The starting design is a 77-residue helical minibinder that rests against its target, Endonuclease VII, mainly through its first two helices.

Target sequence: MQPIKTCVACGEIKPLEFYTKNAASPDGHIGTCKACKAKQQRERRLKAKAASVPTDKALKDAKRRRNNHLKVNYGIDELTYRKMYEEQHGVCAICKHPESIAGRQLCVDHSHITGDVRGLLCSNCNRGIGLLKDSPELLRNAFHYLTGKL

Starting design: SKEEKLKKYAEELAKIIVPSVPSAEVLRENKDEYLHWLIGQVYEDLKEEFPEDEARRLANRVAEEVYDQLLEELESQ

Structure prediction before any mutation:
């Protein structure tokens, strides 16, 4: 018969395996069962999220950093980026899927010849056309190769 | 189902955040800033239940859902 313990949080009686080990405790386990501990951790995380909602100053600072990043890297502002994003319904102009690489946003793509912004691409499509040297000819050849029409 | 759980999560998170958002106008004017913050918060929760790459991808989509729920809640007041 396994040793049992009453959870101080929920009052249920459970085997010691349902309690995290703690060498400082008389029976080597904490008094709150794993389920109640998980609930308490979740509640703590939610309270911290509510407390961490951006302040007005933080919002202004973040907006300035984002606009500067867009300007330095792509020569556009946040309003222009947002307009393109909405016009494309939040998806890549090539594959028609949202950005799939964790933590990334759609990339701004532009012509090396004219400098004009062409649209927003996911990281994979942007890299893919770049590896084919942004060449419509190479991309056409790749299409025909894959379909057996070389 | 996974989609139902994620939708309920987004609704719950939106309700917790609503009291800390001044207005629907502030939410709209600062959409990108709120989304960046939301993506981080959602990722921190999803990484406990999903592989890292999936959690990051889902975080973008779920953060958009949380933003939409926030706007709906604020406009319904």
């Amino acid at each position: 018969m396994q040793p049992i313990k009453t959870c101080v949080a929920c009052g249920e009686i459970k085997p010691l395996e349902f309690y995290t080990k703690n060498a400082a405790s008389p029976d080597g386990h904490i008094g709150t069962c794993k389920a109640c501990k998980a609930k308490q951790q979740r509640e703590r995380r939610l309270k911290a999220k509510a407390a961490s909602v951006p302040t007005d100053k933080a919002l202004k600072d973040a907006k300035r950093r984002r606009n500067n990043h867009l300007k330095v890297n792509y020569g556009i502002d946040e309003l222009t980026y947002r307009k393109m994003y909405e016009e494309q319904h939040g998806v890549c102009a090539i594959c028609k899927h949202p950005e799939s690489i964790a933590g990334r946003q759609l990339c701004v793509d532009h012509s090396h010849i004219t400098g004009d912004v062409r649209g927003l691409l996911c990281s994979n499509c942007n890299r893919g056309i770049g590896l084919l040297k942004d060449s419509p000819e190479l991309l056409r050849n790749a299409f025909h190769y894959l379909t057996g029409k070389l | 189902s996974k989609e139902e759980k994620l939708k309920k999560y987004a609704e719950e998170l939106a309700k917790i955040i609503v009291p800390s958002v001044p207005s629907a106008e502030v939410l709209r004017e600062n959409k990108d800033e709120y989304l960046h913050w939301l993506i981080g918060q959602v990722y921190e929760d999803l990484k406990e239940e999903f592989p890292e790459d999936e959690a990051r991808r889902l975080a973008n989509r779920v953060a958009e859902e949380v933003y939409d729920q926030l706007l709906e809640e604020l406009e319904s007041q």

Binder helix 1 lies along target R42, L46 and V53, while helix 2 runs from target R45 and K49 past P54 to L59, K63 and R82. All structures and binding outcomes described here are computed, and none comes from an experiment. Each variant is compared with the parent sequence, the best design up to that point.

Substituting D to I at position 32 gives a variant that ranks far higher and becomes the parent sequence. The aspartate, in helix 2, forms a salt bridge with target R82 but sits near the negative charge of target E78. Isoleucine instead packs against target Y81, R82 and Y85, and binder E33 takes over the salt bridge. Relief of repulsion and added nonpolar contact probably both contribute.

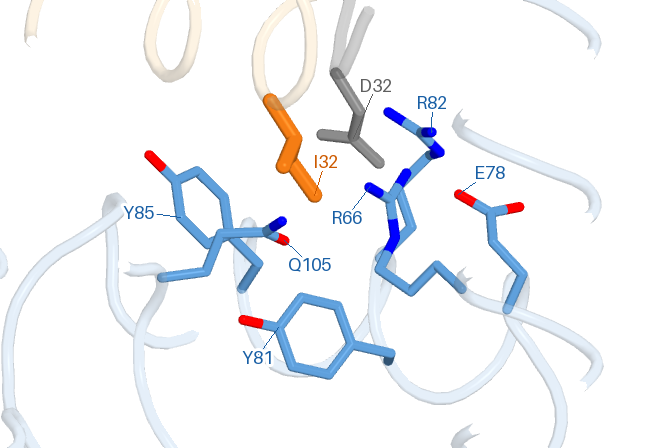
D to I at position 32, with the old side chain gray, the new one orange, and target residues including E78, Y81, R82 and Y85 blue. Throughout, dashed lines are the polar contacts of just the one model drawn; some don't hold up in repeat predictions, and the text doesn't count them.

With W to M at position 37, also in helix 2, the design ranks lower. Methionine still touches target V53 and P54, but loses tryptophan's packing and backbone hydrogen bond with target S52. The broad indole ring and its NH donor appear to suit this spot, and tryptophan stays.

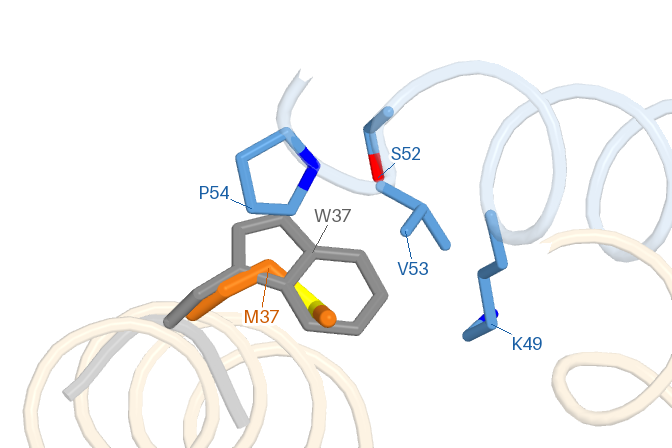
W to M at position 37, beside target S52, V53 and P54.

S to N at position 20, in helix 1, leaves the ranking about the same and is not kept. Both small polar residues hydrogen-bond to the backbone of target A50 and lean on V53.

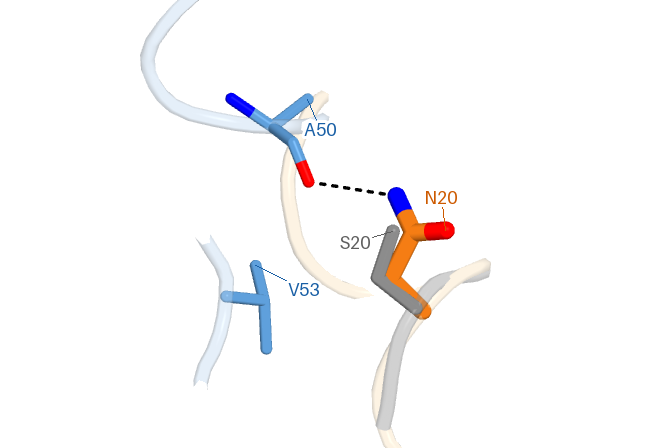
S to N at position 20, with target A50 and V53.

The variant with E to W at position 64 is expected to be a stronger binder and is carried forward. From helix 3, glutamate only grazes target P98. Tryptophan covers target Y85, E86, H89 and G90 and hydrogen-bonds to the H89 backbone. Its large ring plausibly engages an underused surface where a target helix gives way to a loop. Binder K31 also gains a salt bridge with target E86, although binder E33 loses its pairing with target R82.

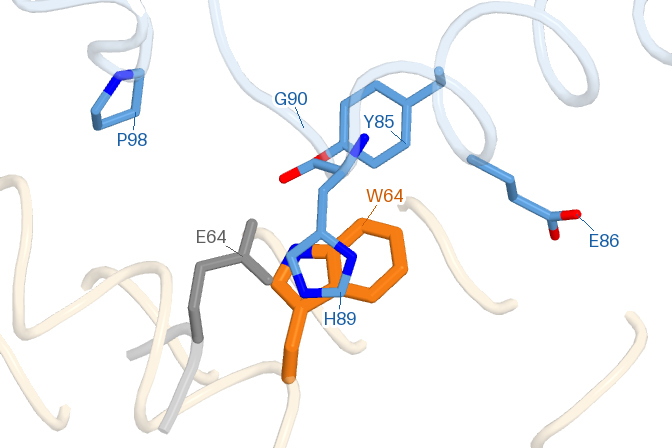
E to W at position 64, near target Y85, E86, H89, G90 and P98.

Changing S to Q at position 20 makes little difference to the rank, so serine remains. Glutamine trades the hydrogen bond to target A50 for packing on that residue and keeps contact with V53.

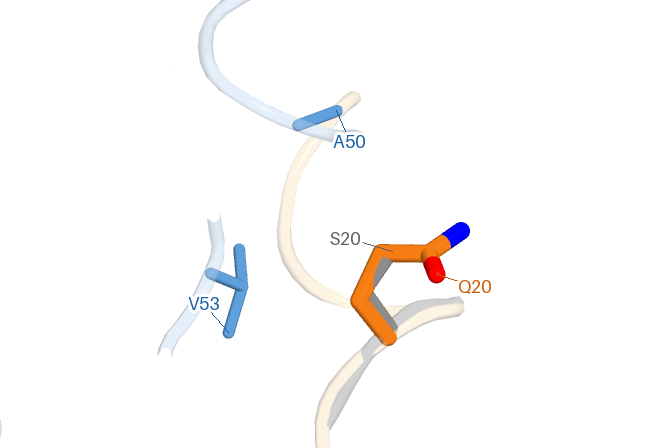
S to Q at position 20, with target A50 and V53.

R to H at position 57 ranks about level with the parent sequence and is set aside. This helix 3 residue shifts its packing and hydrogen bonding from target H97 to K96, where it bonds to the backbone, apparently an even exchange.

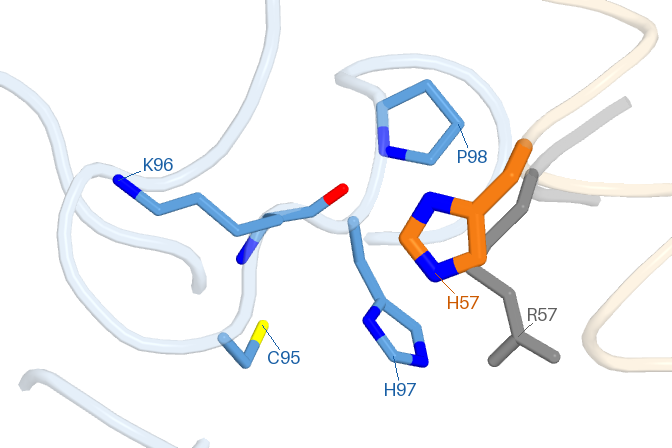
R to H at position 57, beside target K96 and H97.

For E to H at position 12, predicted binding is essentially unchanged, and glutamate is retained. Helix 1 gives up a salt bridge with target R42, but histidine hydrogen-bonds to target E43 and rests on L46, which may compensate.

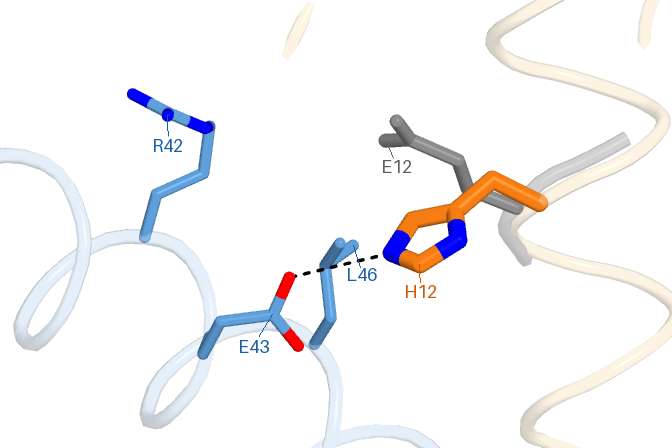
E to H at position 12, near target R42, E43 and L46.

I to P at position 32 is expected to make a far weaker binder and is dropped. Proline keeps contact with target R82 and Y85 but no longer reaches R66 or Y81. Lacking a backbone NH, it may also disturb helix 2.

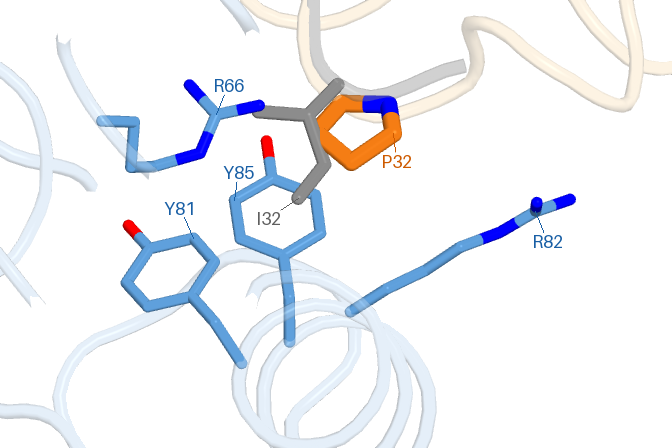
I to P at position 32, with target R66, Y81, R82 and Y85.

The variant carrying V to L at position 26 ranks about the same and is not adopted. This helix 2 site seems peripheral: valine merely brushes target L59, and leucine has similarly faint contact with target D56.

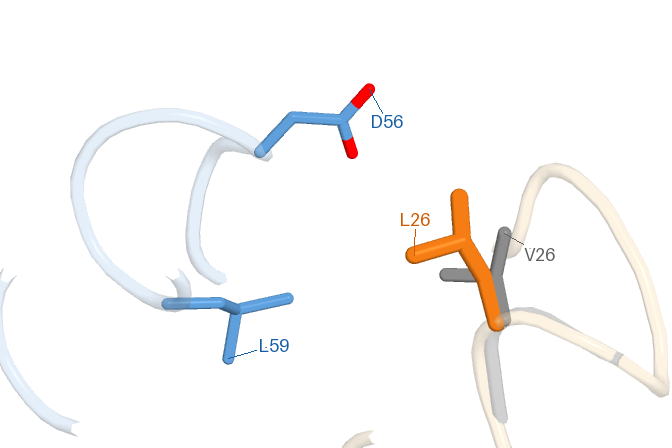
V to L at position 26, near target D56 and L59.

A lower rank follows from W to R at position 64, so tryptophan is kept. Arginine hydrogen-bonds to the backbone of target G90 and lies against G90 and P98, but leaves Y85, E86 and H89. A slender, flexible chain probably cannot replace the ring's flat surface.

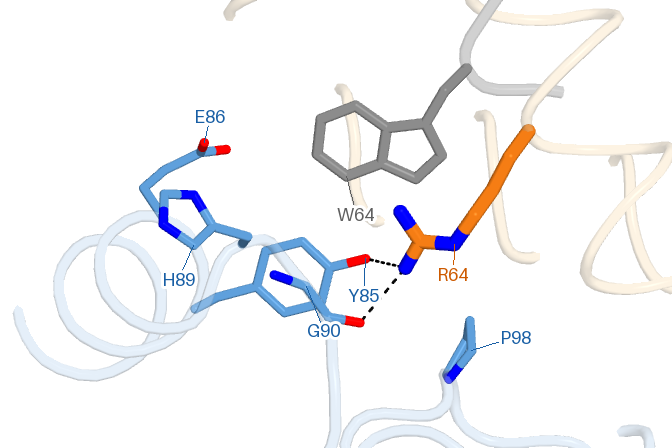
W to R at position 64, with target Y85, E86, H89, G90 and P98.

S to R at position 20 has no clear effect on the ranking, and the parent sequence stands. Arginine preserves serine's hydrogen bond to target A50 and its contact with V53, while adding packing on A50. The site appears tolerant of both length and positive charge.

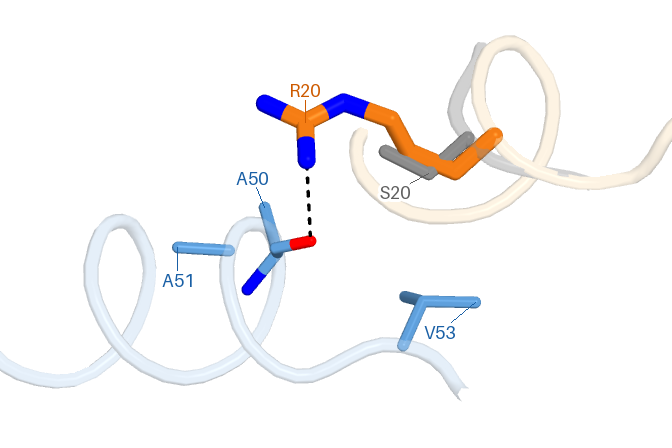
S to R at position 20, beside target A50, A51 and V53.

With D to E at position 45, in helix 2, the design is expected to bind about as well as before, and aspartate stays. In the parent sequence, aspartate pairs with target K49. The longer glutamate reaches target R45 as well, without evident benefit, perhaps because exposed salt bridges compete with water.

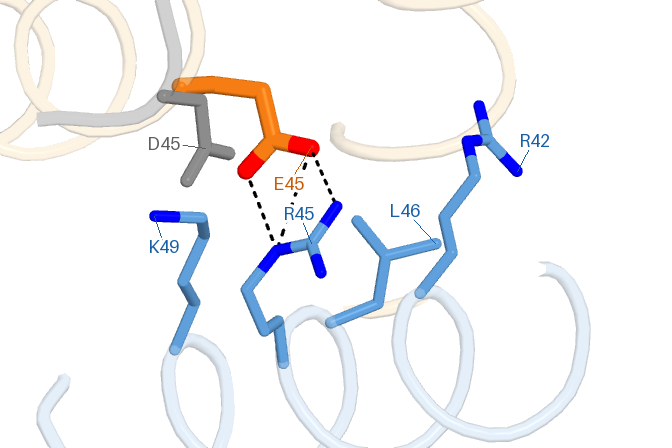
D to E at position 45, near target R45 and K49.

I to A at position 16 ranks higher, and this variant becomes the parent sequence. Both side chains touch target L46 from helix 1, so the local contacts do not explain the result. Elsewhere, binder I17 gains contact with target A50, and binder H36 hydrogen-bonds to target Y85 and meets S100. The smaller residue may let the helices settle differently against the target.

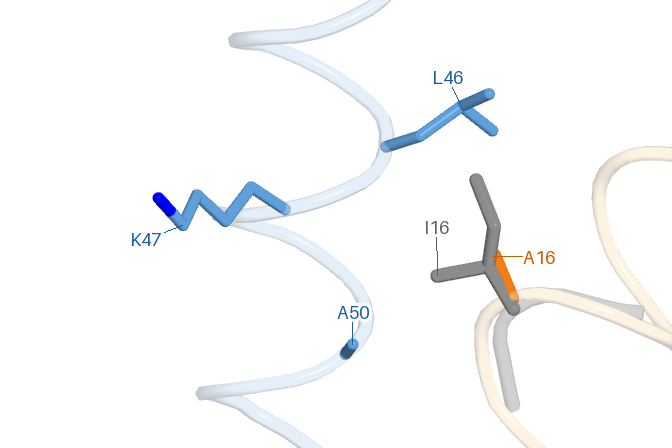
I to A at position 16, with target L46, K47 and A50.

A weaker binder is predicted for W to F at position 64, which is not retained. Phenylalanine packs against target H89 and G90, but loses Y85 and E86 and cannot donate a hydrogen bond to the H89 backbone. An aromatic ring alone thus seems insufficient.

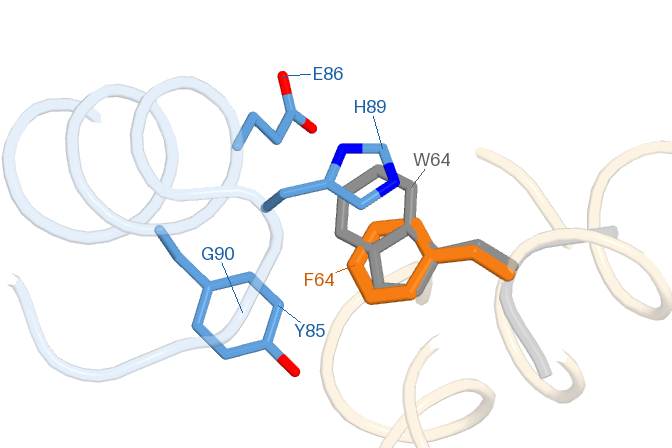
W to F at position 64, beside target Y85, E86, H89 and G90.

The substitution L to V at position 35 ranks far lower and is discarded. Either residue makes only glancing contact with target Y85, which does not account for so large an effect. Valine, shorter and less favorable in helices, may alter how helix 2 sits. Consistent with this, binder H36 loses its hydrogen bond to target Y85, binder I32 leaves target R66, and binder E33 approaches the like charge of target E78.

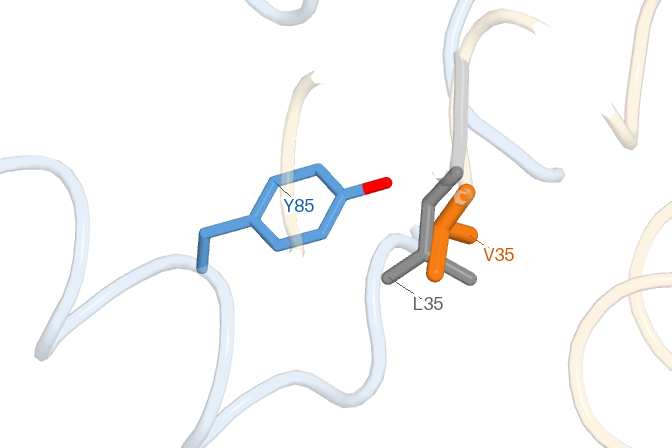
L to V at position 35, next to target Y85.

Q to F at position 41, in helix 2, ranks lower, leaving the parent sequence unchanged. Phenylalanine still lies against target K49, but the hydrogen bonds with that lysine disappear, suggesting that packing alone is not enough here.

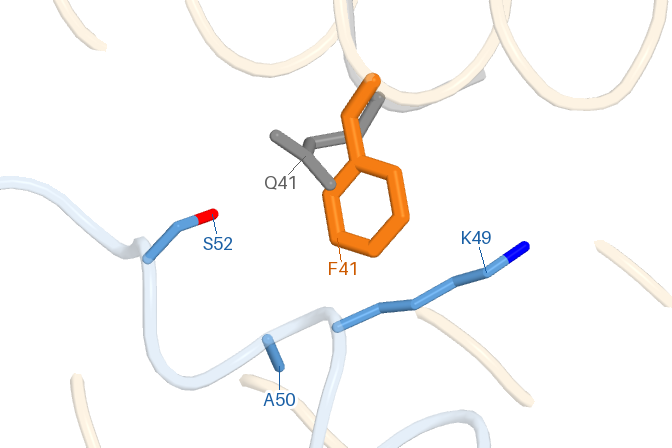
Q to F at position 41, with target K49, A50 and S52.

The best design overall combines I to A at position 16, D to I at position 32 and E to W at position 64. It ranks far higher than the start, and its interface is predicted with confidence.

Final design: SKEEKLKKYAEELAKAIVPSVPSAEVLRENKIEYLHWLIGQVYEDLKEEFPEDEARRLANRVAWEVYDQLLEELESQ

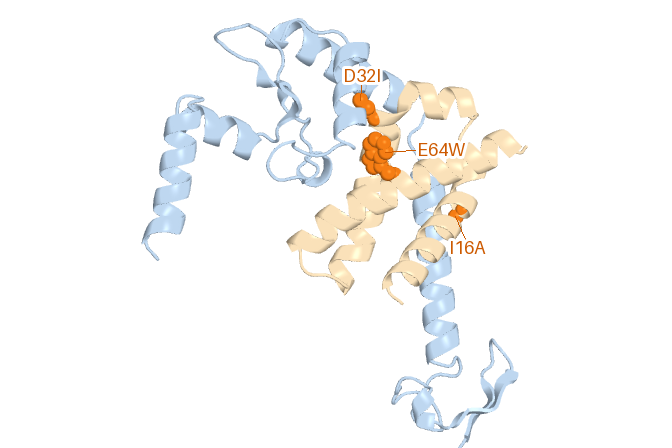
The final complex, with the target pale blue, the binder pale orange and the side chains that differ from the start as orange spheres.

The predictions favor a binder whose helix 2 carries the center of the interface, with nonpolar isoleucine at position 32 against target Y81, R82 and Y85, tryptophan at 37 over target S52 to P54, and a hydrogen-bonding glutamine at 41 beside target K49. In helix 3 they favor tryptophan at 64, which, like binder W37, combines broad packing with a hydrogen bond to the target backbone. Small alanine at 16 and leucine at 35 are also preferred, possibly for how they seat the helices. Binder positions 12, 20, 26, 45 and 57 are indifferent to the substitutions tried. The predictions argue against aspartate or proline at 32, valine at 35, phenylalanine at 41, and exchanging either interface tryptophan for a smaller or more flexible side chain.